The target was the YopX protein, with this sequence: MNDTSFRAWHIEREWMYEVTSINFKTETLTIEYDEMSERAPMKDVTLLPFTGLTDKAGRRIYVGDIVECVFEPWETAYTSRVHISNGSVMFGPFLAKRVFDNNQFVDVIGNAFEHPERLNKNKDDEVDACQKS

The starting design was a 90-residue minibinder: DKYRENYIKVIDMIIKIVKEILKEEGKSYGFSEKKWRIIAPLVLNWLQDYFEGITIKDLAGLSDEELKEMVREVIKEYSELFEDLIKDLQ

The predicted pose of the binder on its target:
Amino acid sequence: MNDTSFRAWHIEREWMYEVTSINFKTETLTIEYDEMSERAPMKDVTLLPFTGLTDKAGRRIYVGDIVECVFEPWETAYTSRVHISNGSVMFGPFLAKRVFDNNQFVDVIGNAFEHPERLNKNKDDEVDACQKS
Amino acid sequence: DKYRENYIKVIDMIIKIVKEILKEEGKSYGFSEKKWRIIAPLVLNWLQDYFEGITIKDLAGLSDEELKEMVREVIKEYSELFEDLIKDLQ
């Protein structure tokens, strides 16, 4: 869990890259996709750090990921974006630490850059939910 | 299992209490039980954060009135996050 890694969303290219190095003094980074590697200015990307947390399947959870939190025993699910607030990893409004402390499941289902539409999942299973009462 | 029994009890207590608190504020949402089972874990998350060291067993042992006052405190403290969740669930 002490592993530090990043992904980088290139703003103009609209493409997700792996990050292999960061130079904070020159404000540049090495981005990689497939077998191609290049240096890019940090201002050209949104850096997405690894949170130190893994989901139920062992996937690394990065800032900007979209996760589904499943609350047992009812298996009720809530989909949200991963972010940092006041130094804490957050799954939407939830403190990530407390989700894990309460033995709830987390699944990475995409990220807000490649799959922004997946944030609408909270409404898919409740089409007939009464909005009037 | 005892942990699971306490968890279910606490979630059910929180749902009832949150509905009572909202009603006192003149608020009512037509949420399904599924959505209340998302809201209550969030309130539990806040209770554990605000009252450091409190356990599920501790919460399950509280009277409705004791838990209600604690829930009122955390809803106030985390009001922005609460409103964000409500909007997302509507």

All structures and binding effects described here were predicted by computation, and none were measured.

## Trial 1: Positions 34 and 41

Lys34→Leu + Pro41→Trp underperformed the starting design in silico. Both replacements lay in the binder's helix 2. Leu34 rested against target Thr76, as lysine had. Pro41 had touched only target Phe71, whereas the much larger tryptophan also reached Cys69, Phe94, Val99 and Gln104. Binder Arg37 and Gln48 lost some packing, however, so the ring may have been accommodated at its neighbors' expense. The starting design remained the parent, the best design so far and the basis for the next trial.

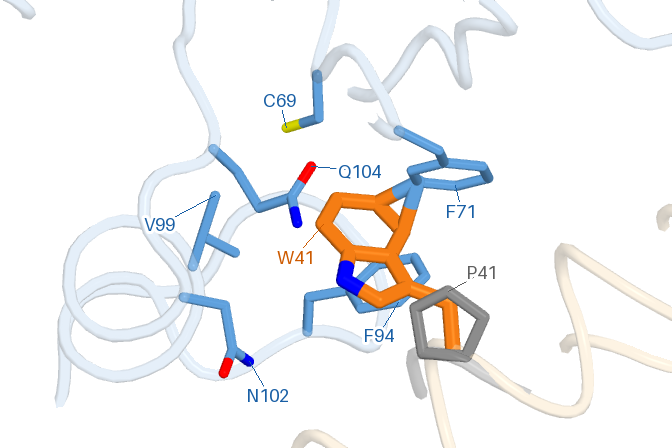
Pro41→Trp, with the old side chain in gray, the new one in orange, and target residues including Phe71, Phe94 and Gln104 in blue. Dashes in these pictures mark polar contacts in a single prediction; the text counts only contacts that most of the models share.

## Trial 2: Positions 30 and 85

Gly30→Leu + Leu85→Asn was computed to be unfavorable and was dropped. Binder position 30, in a loop, had no stable contact with the target in either form. In helix 4, Leu85 had lain against target Tyr78 and Pro93, but asparagine kept only Pro93. A small polar amide probably covered these rings less well than leucine, although losing a flexible loop glycine could also have mattered.

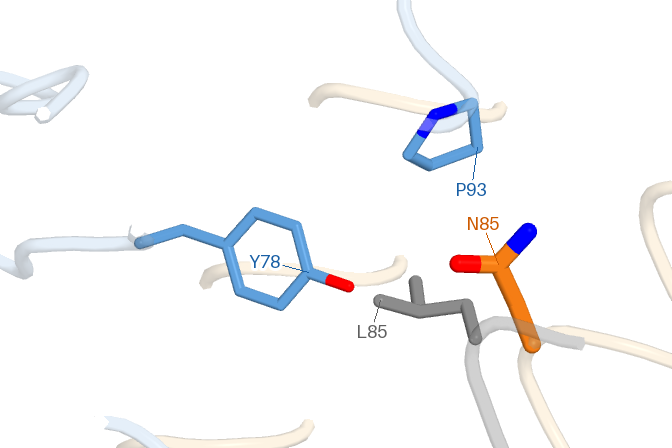
Leu85→Asn beside target Tyr78 and Pro93.

## Trial 3: Positions 88 and 89

Asp88→His + Leu89→Ile was expected to hurt, so the parent stood. Near the end of helix 4, binder Asp88 had hydrogen-bonded to target Tyr78 and Asn122. Histidine lost those bonds and only grazed target Tyr78 and Lys123, while binder Ile89 preserved leucine's contact with Tyr78. The likelier cost was the loss of the carboxylate, a good hydrogen-bond acceptor.

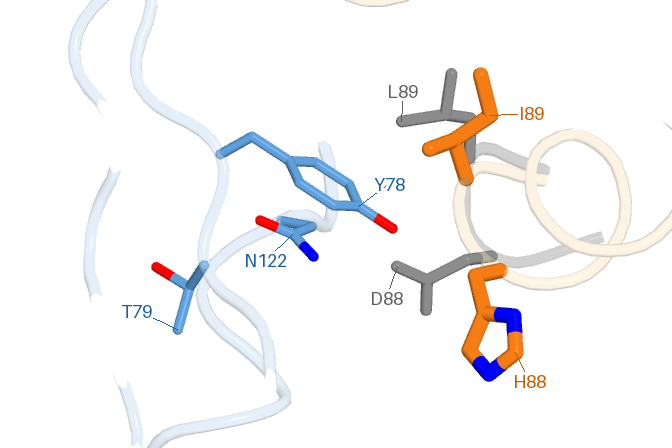
Asp88→His + Leu89→Ile with target Tyr78, Thr79 and Asn122.

## Trial 4: Positions 32 and 48

Ser32→Asn + Gln48→Gly outperformed the parent in silico, and both replacements were carried forward. Binder Asn32, in a loop, merely brushed target Asp125. In helix 2, Gly48 gave up glutamine's packing against target Arg98 and its hydrogen bond to Asn102, but kept the backbone bond to Arg98.

Nearby, binder Leu44 now met target Asn102, binder Asn45 met target Phe94, and binder Trp46 bonded to the backbone of target Pro93. Removing a side chain may have let this stretch of helix settle more closely.

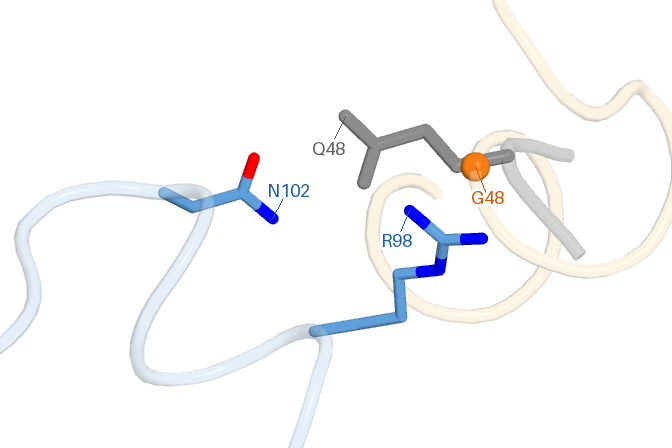
Gln48→Gly next to target Arg98 and Asn102.

## Trial 5: Positions 8 and 90

Ile8→Tyr + Gln90→Ala was computed to be strongly unfavorable and was discarded. In helix 1, Ile8 had touched target Pro73 and Trp74, but tyrosine retained only Pro73. Binder Arg4 also lost Pro73, and a salt bridge between binder Asp49 and target Lys97 disappeared. The binder's last residue made no lasting contact either way, so the bulky ring at position 8 was the more plausible source of the disturbance.

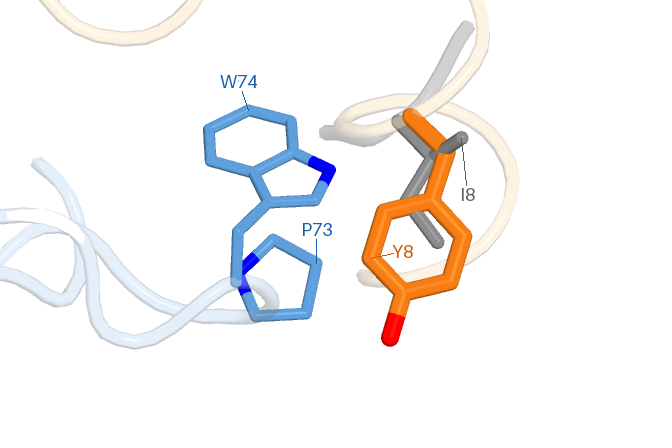
Ile8→Tyr beside target Pro73 and Trp74.

## Trial 6: Positions 4, 7 and 89

Arg4→Tyr + Tyr7→Trp + Leu89→Ser underperformed by a wide margin in silico. In helix 1, Tyr4 traded packing against target Pro73 for hydrogen bonds to Glu72 and Asn103. Binder Trp7 kept target Trp74 but exchanged Pro73 for Phe71, and in helix 4, Ser89 let go of target Tyr78. The whole binder shifted, losing other contacts with target Trp74, Leu95 and Pro93. The new bonds apparently could not compensate, and the parent was retained.

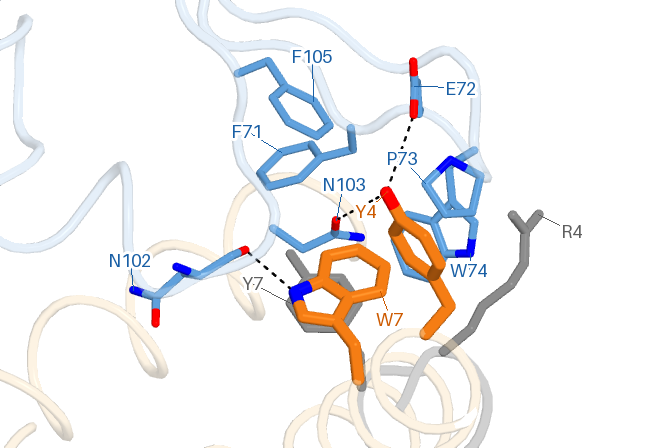
Arg4→Tyr + Tyr7→Trp among target residues including Phe71, Glu72, Pro73, Trp74 and Asn103.

## Trial 7: Positions 38 and 88

Ile38→Trp + Asp88→Glu was expected to hurt severely and was not kept. In the parent, Ile38 of helix 2 had sat against target Thr76 and Tyr78, and binder Asp88 had bonded to target Tyr78 and Asn122. The variant could not be placed reliably, so its contacts were unknown. Glutamate preserved the acidic group, which made tryptophan's bulk the more natural suspect, on chemical grounds alone.

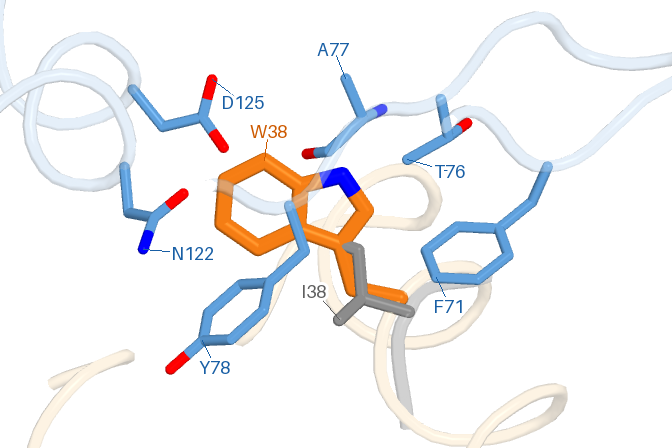
Ile38→Trp laid onto the parent's pose, near target Phe71, Thr76, Ala77 and Tyr78.

## Trial 8: Positions 37 and 46

Arg37→Gln + Trp46→His was computed to be favorable, and this variant became the parent. Both sites were in helix 2. Gln37 maintained arginine's packing against target Trp74 and Thr76 and added a hydrogen bond to Thr76. Binder His46 kept the bond to the backbone of target Pro93 and also leaned on Leu95. Like tryptophan, histidine can offer a ring NH to a backbone carbonyl. The smaller side chains may have fitted well enough to outweigh the loss of binder Asp49's salt bridge to target Lys97.

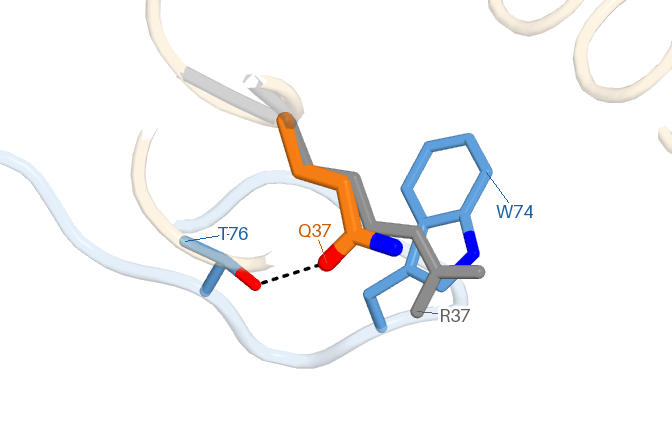
Arg37→Gln with target Trp74 and Thr76.

## Trial 9: Positions 38 and 49

With Ile38→Leu + Asp49→Lys, the design greatly underperformed in silico and was set aside. Binder Ile38 had contacted target Phe71, Thr76 and Tyr78, while Asp49, farther along helix 2, had touched target Leu95. No trustworthy arrangement emerged for the variant, leaving no new contacts to explain the result. Leucine's different branching might have fitted poorly, or lysine might have been repelled by target Lys97 and Arg98.

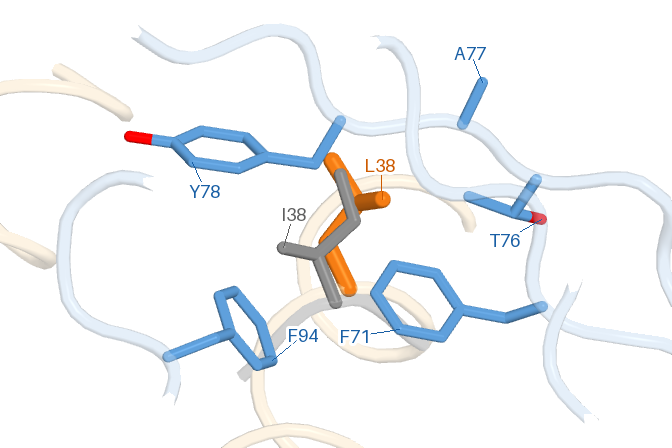
Ile38→Leu superimposed on the parent's pose, with target Phe71, Thr76 and Tyr78.

## Trial 10: Positions 81 and 89

Leu81→Tyr + Leu89→Asn was computed to be highly unfavorable, leaving the parent unchanged. These helix 4 leucines had supplied nonpolar contacts, Leu81 with target Pro73's fellow proline Pro93 and Leu89 with target Tyr78. Here too the variant's position on the target was uncertain. Enlarging one leucine and making the other polar could have disrupted either the interface or the binder's own helix packing.

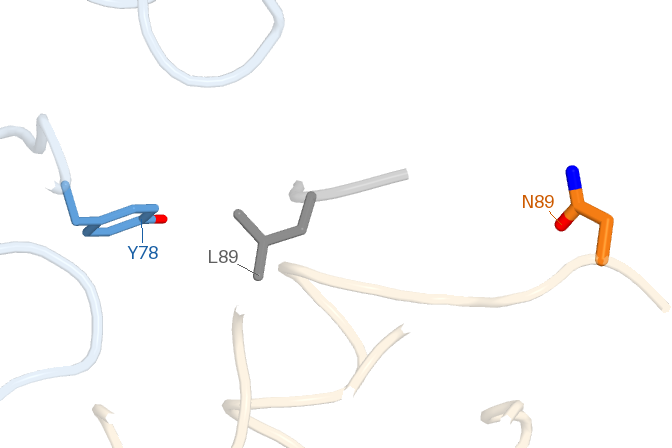
Leu89→Asn laid onto the parent's pose beside target Tyr78.

## Trial 11: Positions 7, 34 and 88

Tyr7→Met + Lys34→His + Asp88→Asn was expected to hurt and was not adopted. Binder Tyr7 had packed against target Pro73 and Trp74 and hydrogen-bonded to Gln104. Methionine, with neither ring nor hydroxyl, made only glancing contacts. The binder's neutral Asn88 still bonded to target Tyr78, but no longer packed against it or bonded to Asn122. Binder His34 met target Thr76 more fully than lysine had, seemingly too small a gain to offset these losses.

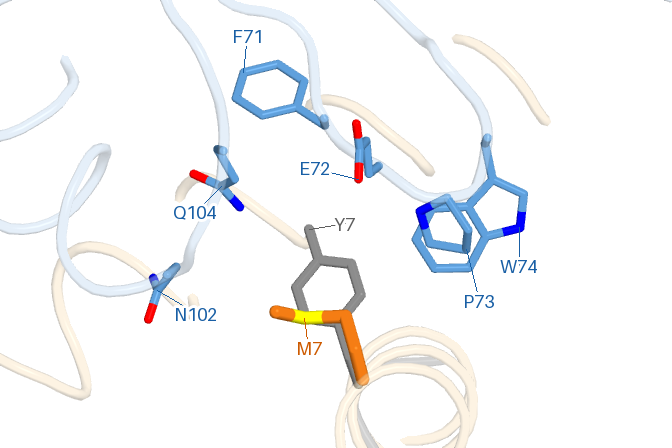
Tyr7→Met among target residues including Pro73, Trp74 and Gln104.

## Trial 12: Positions 8 and 88

In silico, Ile8→Phe + Asp88→Gln underperformed, and the parent stayed. Binder Phe8 touched target Pro73 just as isoleucine had, gaining no partner for its extra size. Binder Gln88 held the hydrogen bond to target Tyr78 but lost the packing there and the bond to Asn122, and binder Leu89 also left Tyr78. The resemblance to Asn88 suggested that a neutral amide was an incomplete substitute for a carboxylate here.

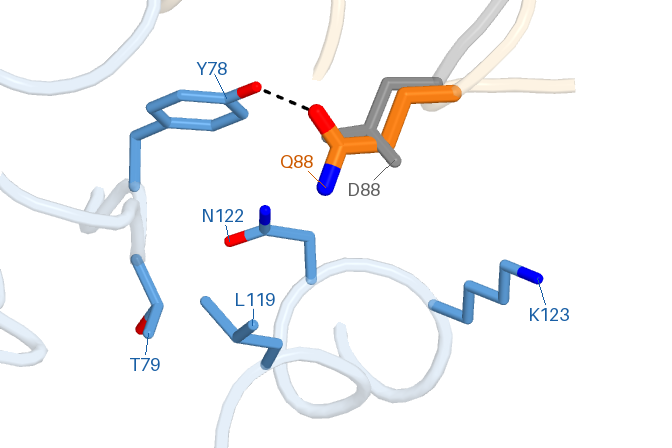
Asp88→Gln near target Tyr78, Asn122 and Lys123.

## Trial 13: Positions 41, 84 and 88

Pro41→Asn + Asp84→Glu + Asp88→Glu was expected to help, and all three replacements entered the new parent. Binder Asn41 kept proline's contact with target Phe71, reached Phe94 and hydrogen-bonded to Gln104. It also restored a backbone NH, which may have steadied helix 2. In helix 4, position 84 still had no regular partner, while Glu88 reproduced aspartate's interactions with target Tyr78 and Asn122.

Some packing was lost elsewhere, including that of binder Leu89 against target Tyr78. The new contacts pointed toward Asn41, though it was never tested alone. Glutamate's acceptance at position 88 also strengthened the suspicion against Trp38 in trial 7.

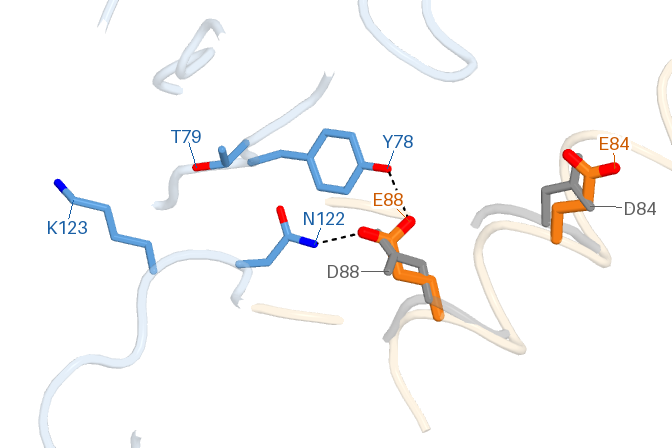
Asp84→Glu + Asp88→Glu with target Tyr78, Thr79, Asn122 and Lys123.

## Trial 14: Positions 11 and 42

Ile11→Tyr + Leu42→Tyr was computed to be unfavorable and was dropped. In helix 1, Tyr11 kept isoleucine's contact with target Trp74, adding Pro73 and a hydrogen bond to the Glu72 backbone. In helix 2, Tyr42 had the same target partners as leucine, Pro93 and Phe94. However, binder Tyr7 lost target Trp74 and Gln104, and binder Tyr3 lost its bond to the backbone of target Asn102. The new ring at position 11 may have displaced useful neighbors.

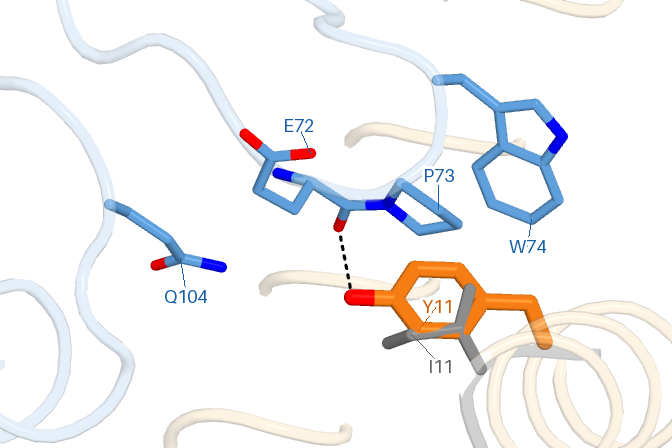
Ile11→Tyr beside target Glu72, Pro73, Trp74 and Gln104.

## Trial 15: Positions 37, 41 and 42

Gln37→Met + Asn41→Trp + Leu42→Phe underperformed heavily in silico, so none was kept. Binder Met37 only skimmed target Thr76, forfeiting glutamine's hydrogen bond there and its contact with Trp74. Binder Trp41 touched target Phe71, Thr76 and Phe94 but lacked asparagine's bond to Gln104, while binder Phe42 stayed on target Pro93 and Phe94. Binder Tyr3 again lost its bond to target Asn102. Trading well-placed amides for hydrophobic bulk appeared costly, even against an aromatic surface.

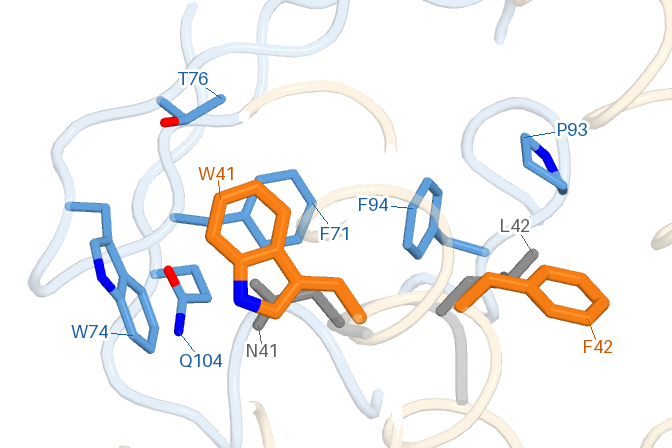
Asn41→Trp + Leu42→Phe amid target residues including Phe71, Pro93, Phe94 and Gln104.

## Trial 16: Positions 3, 44 and 85

Tyr3→Leu + Leu44→Gly + Leu85→Gln was expected to hurt, and the parent was retained. In helix 1, Tyr3 had bonded to the backbone of target Asn102 and rested on Asn103, whereas leucine found no stable partner. Binder position 44 only grazed target Asn102 before and after. Binder Gln85 stayed against target Tyr78 and even added a hydrogen bond. Losing Tyr3 was the clearest visible cost, although glycine could also have loosened helix 2.

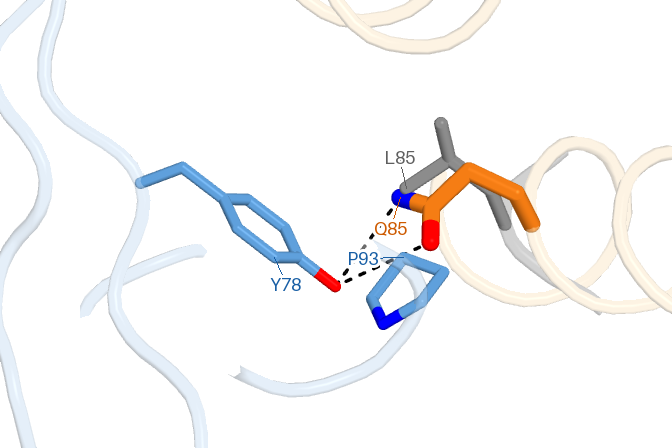
Leu85→Gln with target Tyr78 and Pro93.

## Trial 17: Positions 11 and 42

Ile11→Val + Leu42→Ile was computed to be unfavorable and was not carried forward. Binder Val11 still touched target Trp74, and binder Ile42 still touched target Pro93 and Phe94, so the contacts did not explain the result. Valine is a carbon shorter than isoleucine, and isoleucine branches closer to the backbone than leucine. Either difference might have made the fit less snug.

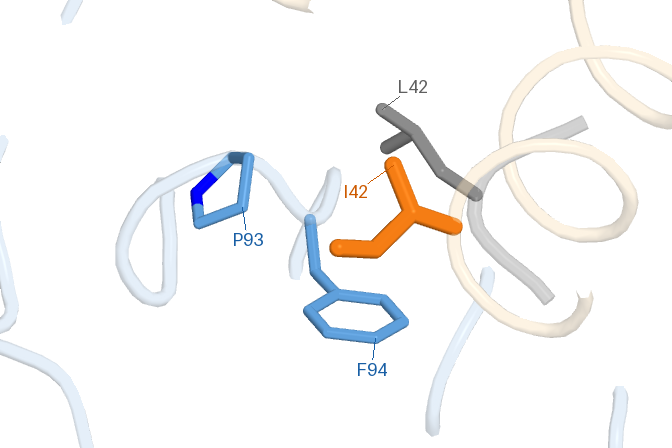
Leu42→Ile against target Pro93 and Phe94.

## Trial 18: Positions 45 and 49

Asn45→Tyr + Asp49→Leu was expected to hurt greatly, and the parent stood. In helix 2, Asn45 had packed against target Phe94 and Leu95 and hydrogen-bonded to the Leu95 backbone. Tyrosine kept Phe94 but left Leu95 for target Arg98, Val99 and Asn102, and bonded to Gln104. Binder Leu49 stayed on target Leu95. Meanwhile, binder Tyr3, Asn41 and His46 all lost their hydrogen bonds to the target. The ring may have competed with Asn41 for target Gln104 and upset the surrounding polar network.

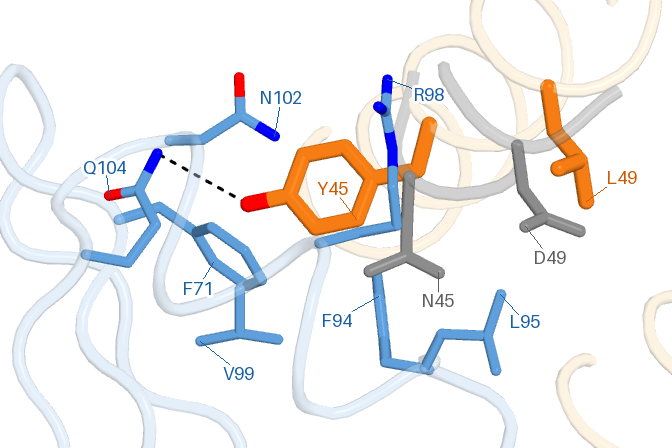
Asn45→Tyr + Asp49→Leu among target residues including Phe94, Leu95, Arg98 and Gln104.

## The final design

The best design came from trial 13 and far outperformed the start in silico. It carried Ser32→Asn + Arg37→Gln + Pro41→Asn + Trp46→His + Gln48→Gly + Asp84→Glu + Asp88→Glu.

Its sequence was: DKYRENYIKVIDMIIKIVKEILKEEGKSYGFNEKKWQIIANLVLNHLGDYFEGITIKDLAGLSDEELKEMVREVIKEYSELFEELIKELQ

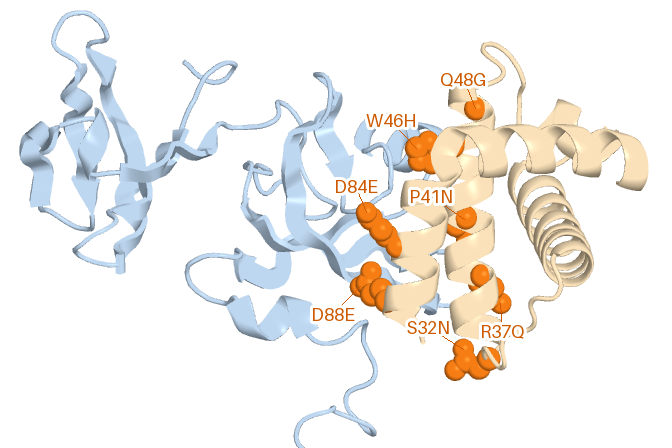
The final complex, with the target in pale blue, the binder in pale orange, and side chains that differ from the start as orange spheres.

## What the predictions favored

Along binder helix 2, the predictions favored modestly sized polar residues that could both pack and hydrogen-bond: Gln37 to target Thr76, Asn41 to target Gln104, and Asn45 and His46 to the target backbone at Leu95 and Pro93. Glycine sufficed at position 48, where the backbone bonded to target Arg98. Nonpolar support came from binder Ile38 against target Thr76 and Tyr78, and binder Leu42 against target Pro93 and Phe94.

In helix 1, they favored tyrosines at positions 3 and 7, bonding to target Asn102 and Gln104, with isoleucines at 8 and 11 covering the target's Pro73 and Trp74 patch. In helix 4, they favored leucines at 81 and 85 against target Pro93 and Tyr78, and an acidic residue at 88 bonding to target Tyr78 and Asn122.

The predictions argued against aromatic bulk at binder positions 8, 11, 38, 41, 42 and 45, against removing the carboxylate at 49 or 88, and against polar replacements for the helix 4 leucines. Because every trial combined replacements, these preferences for individual positions remained inferences. Added contacts often accompanied a poorer predicted outcome, particularly when existing hydrogen bonds were lost in exchange.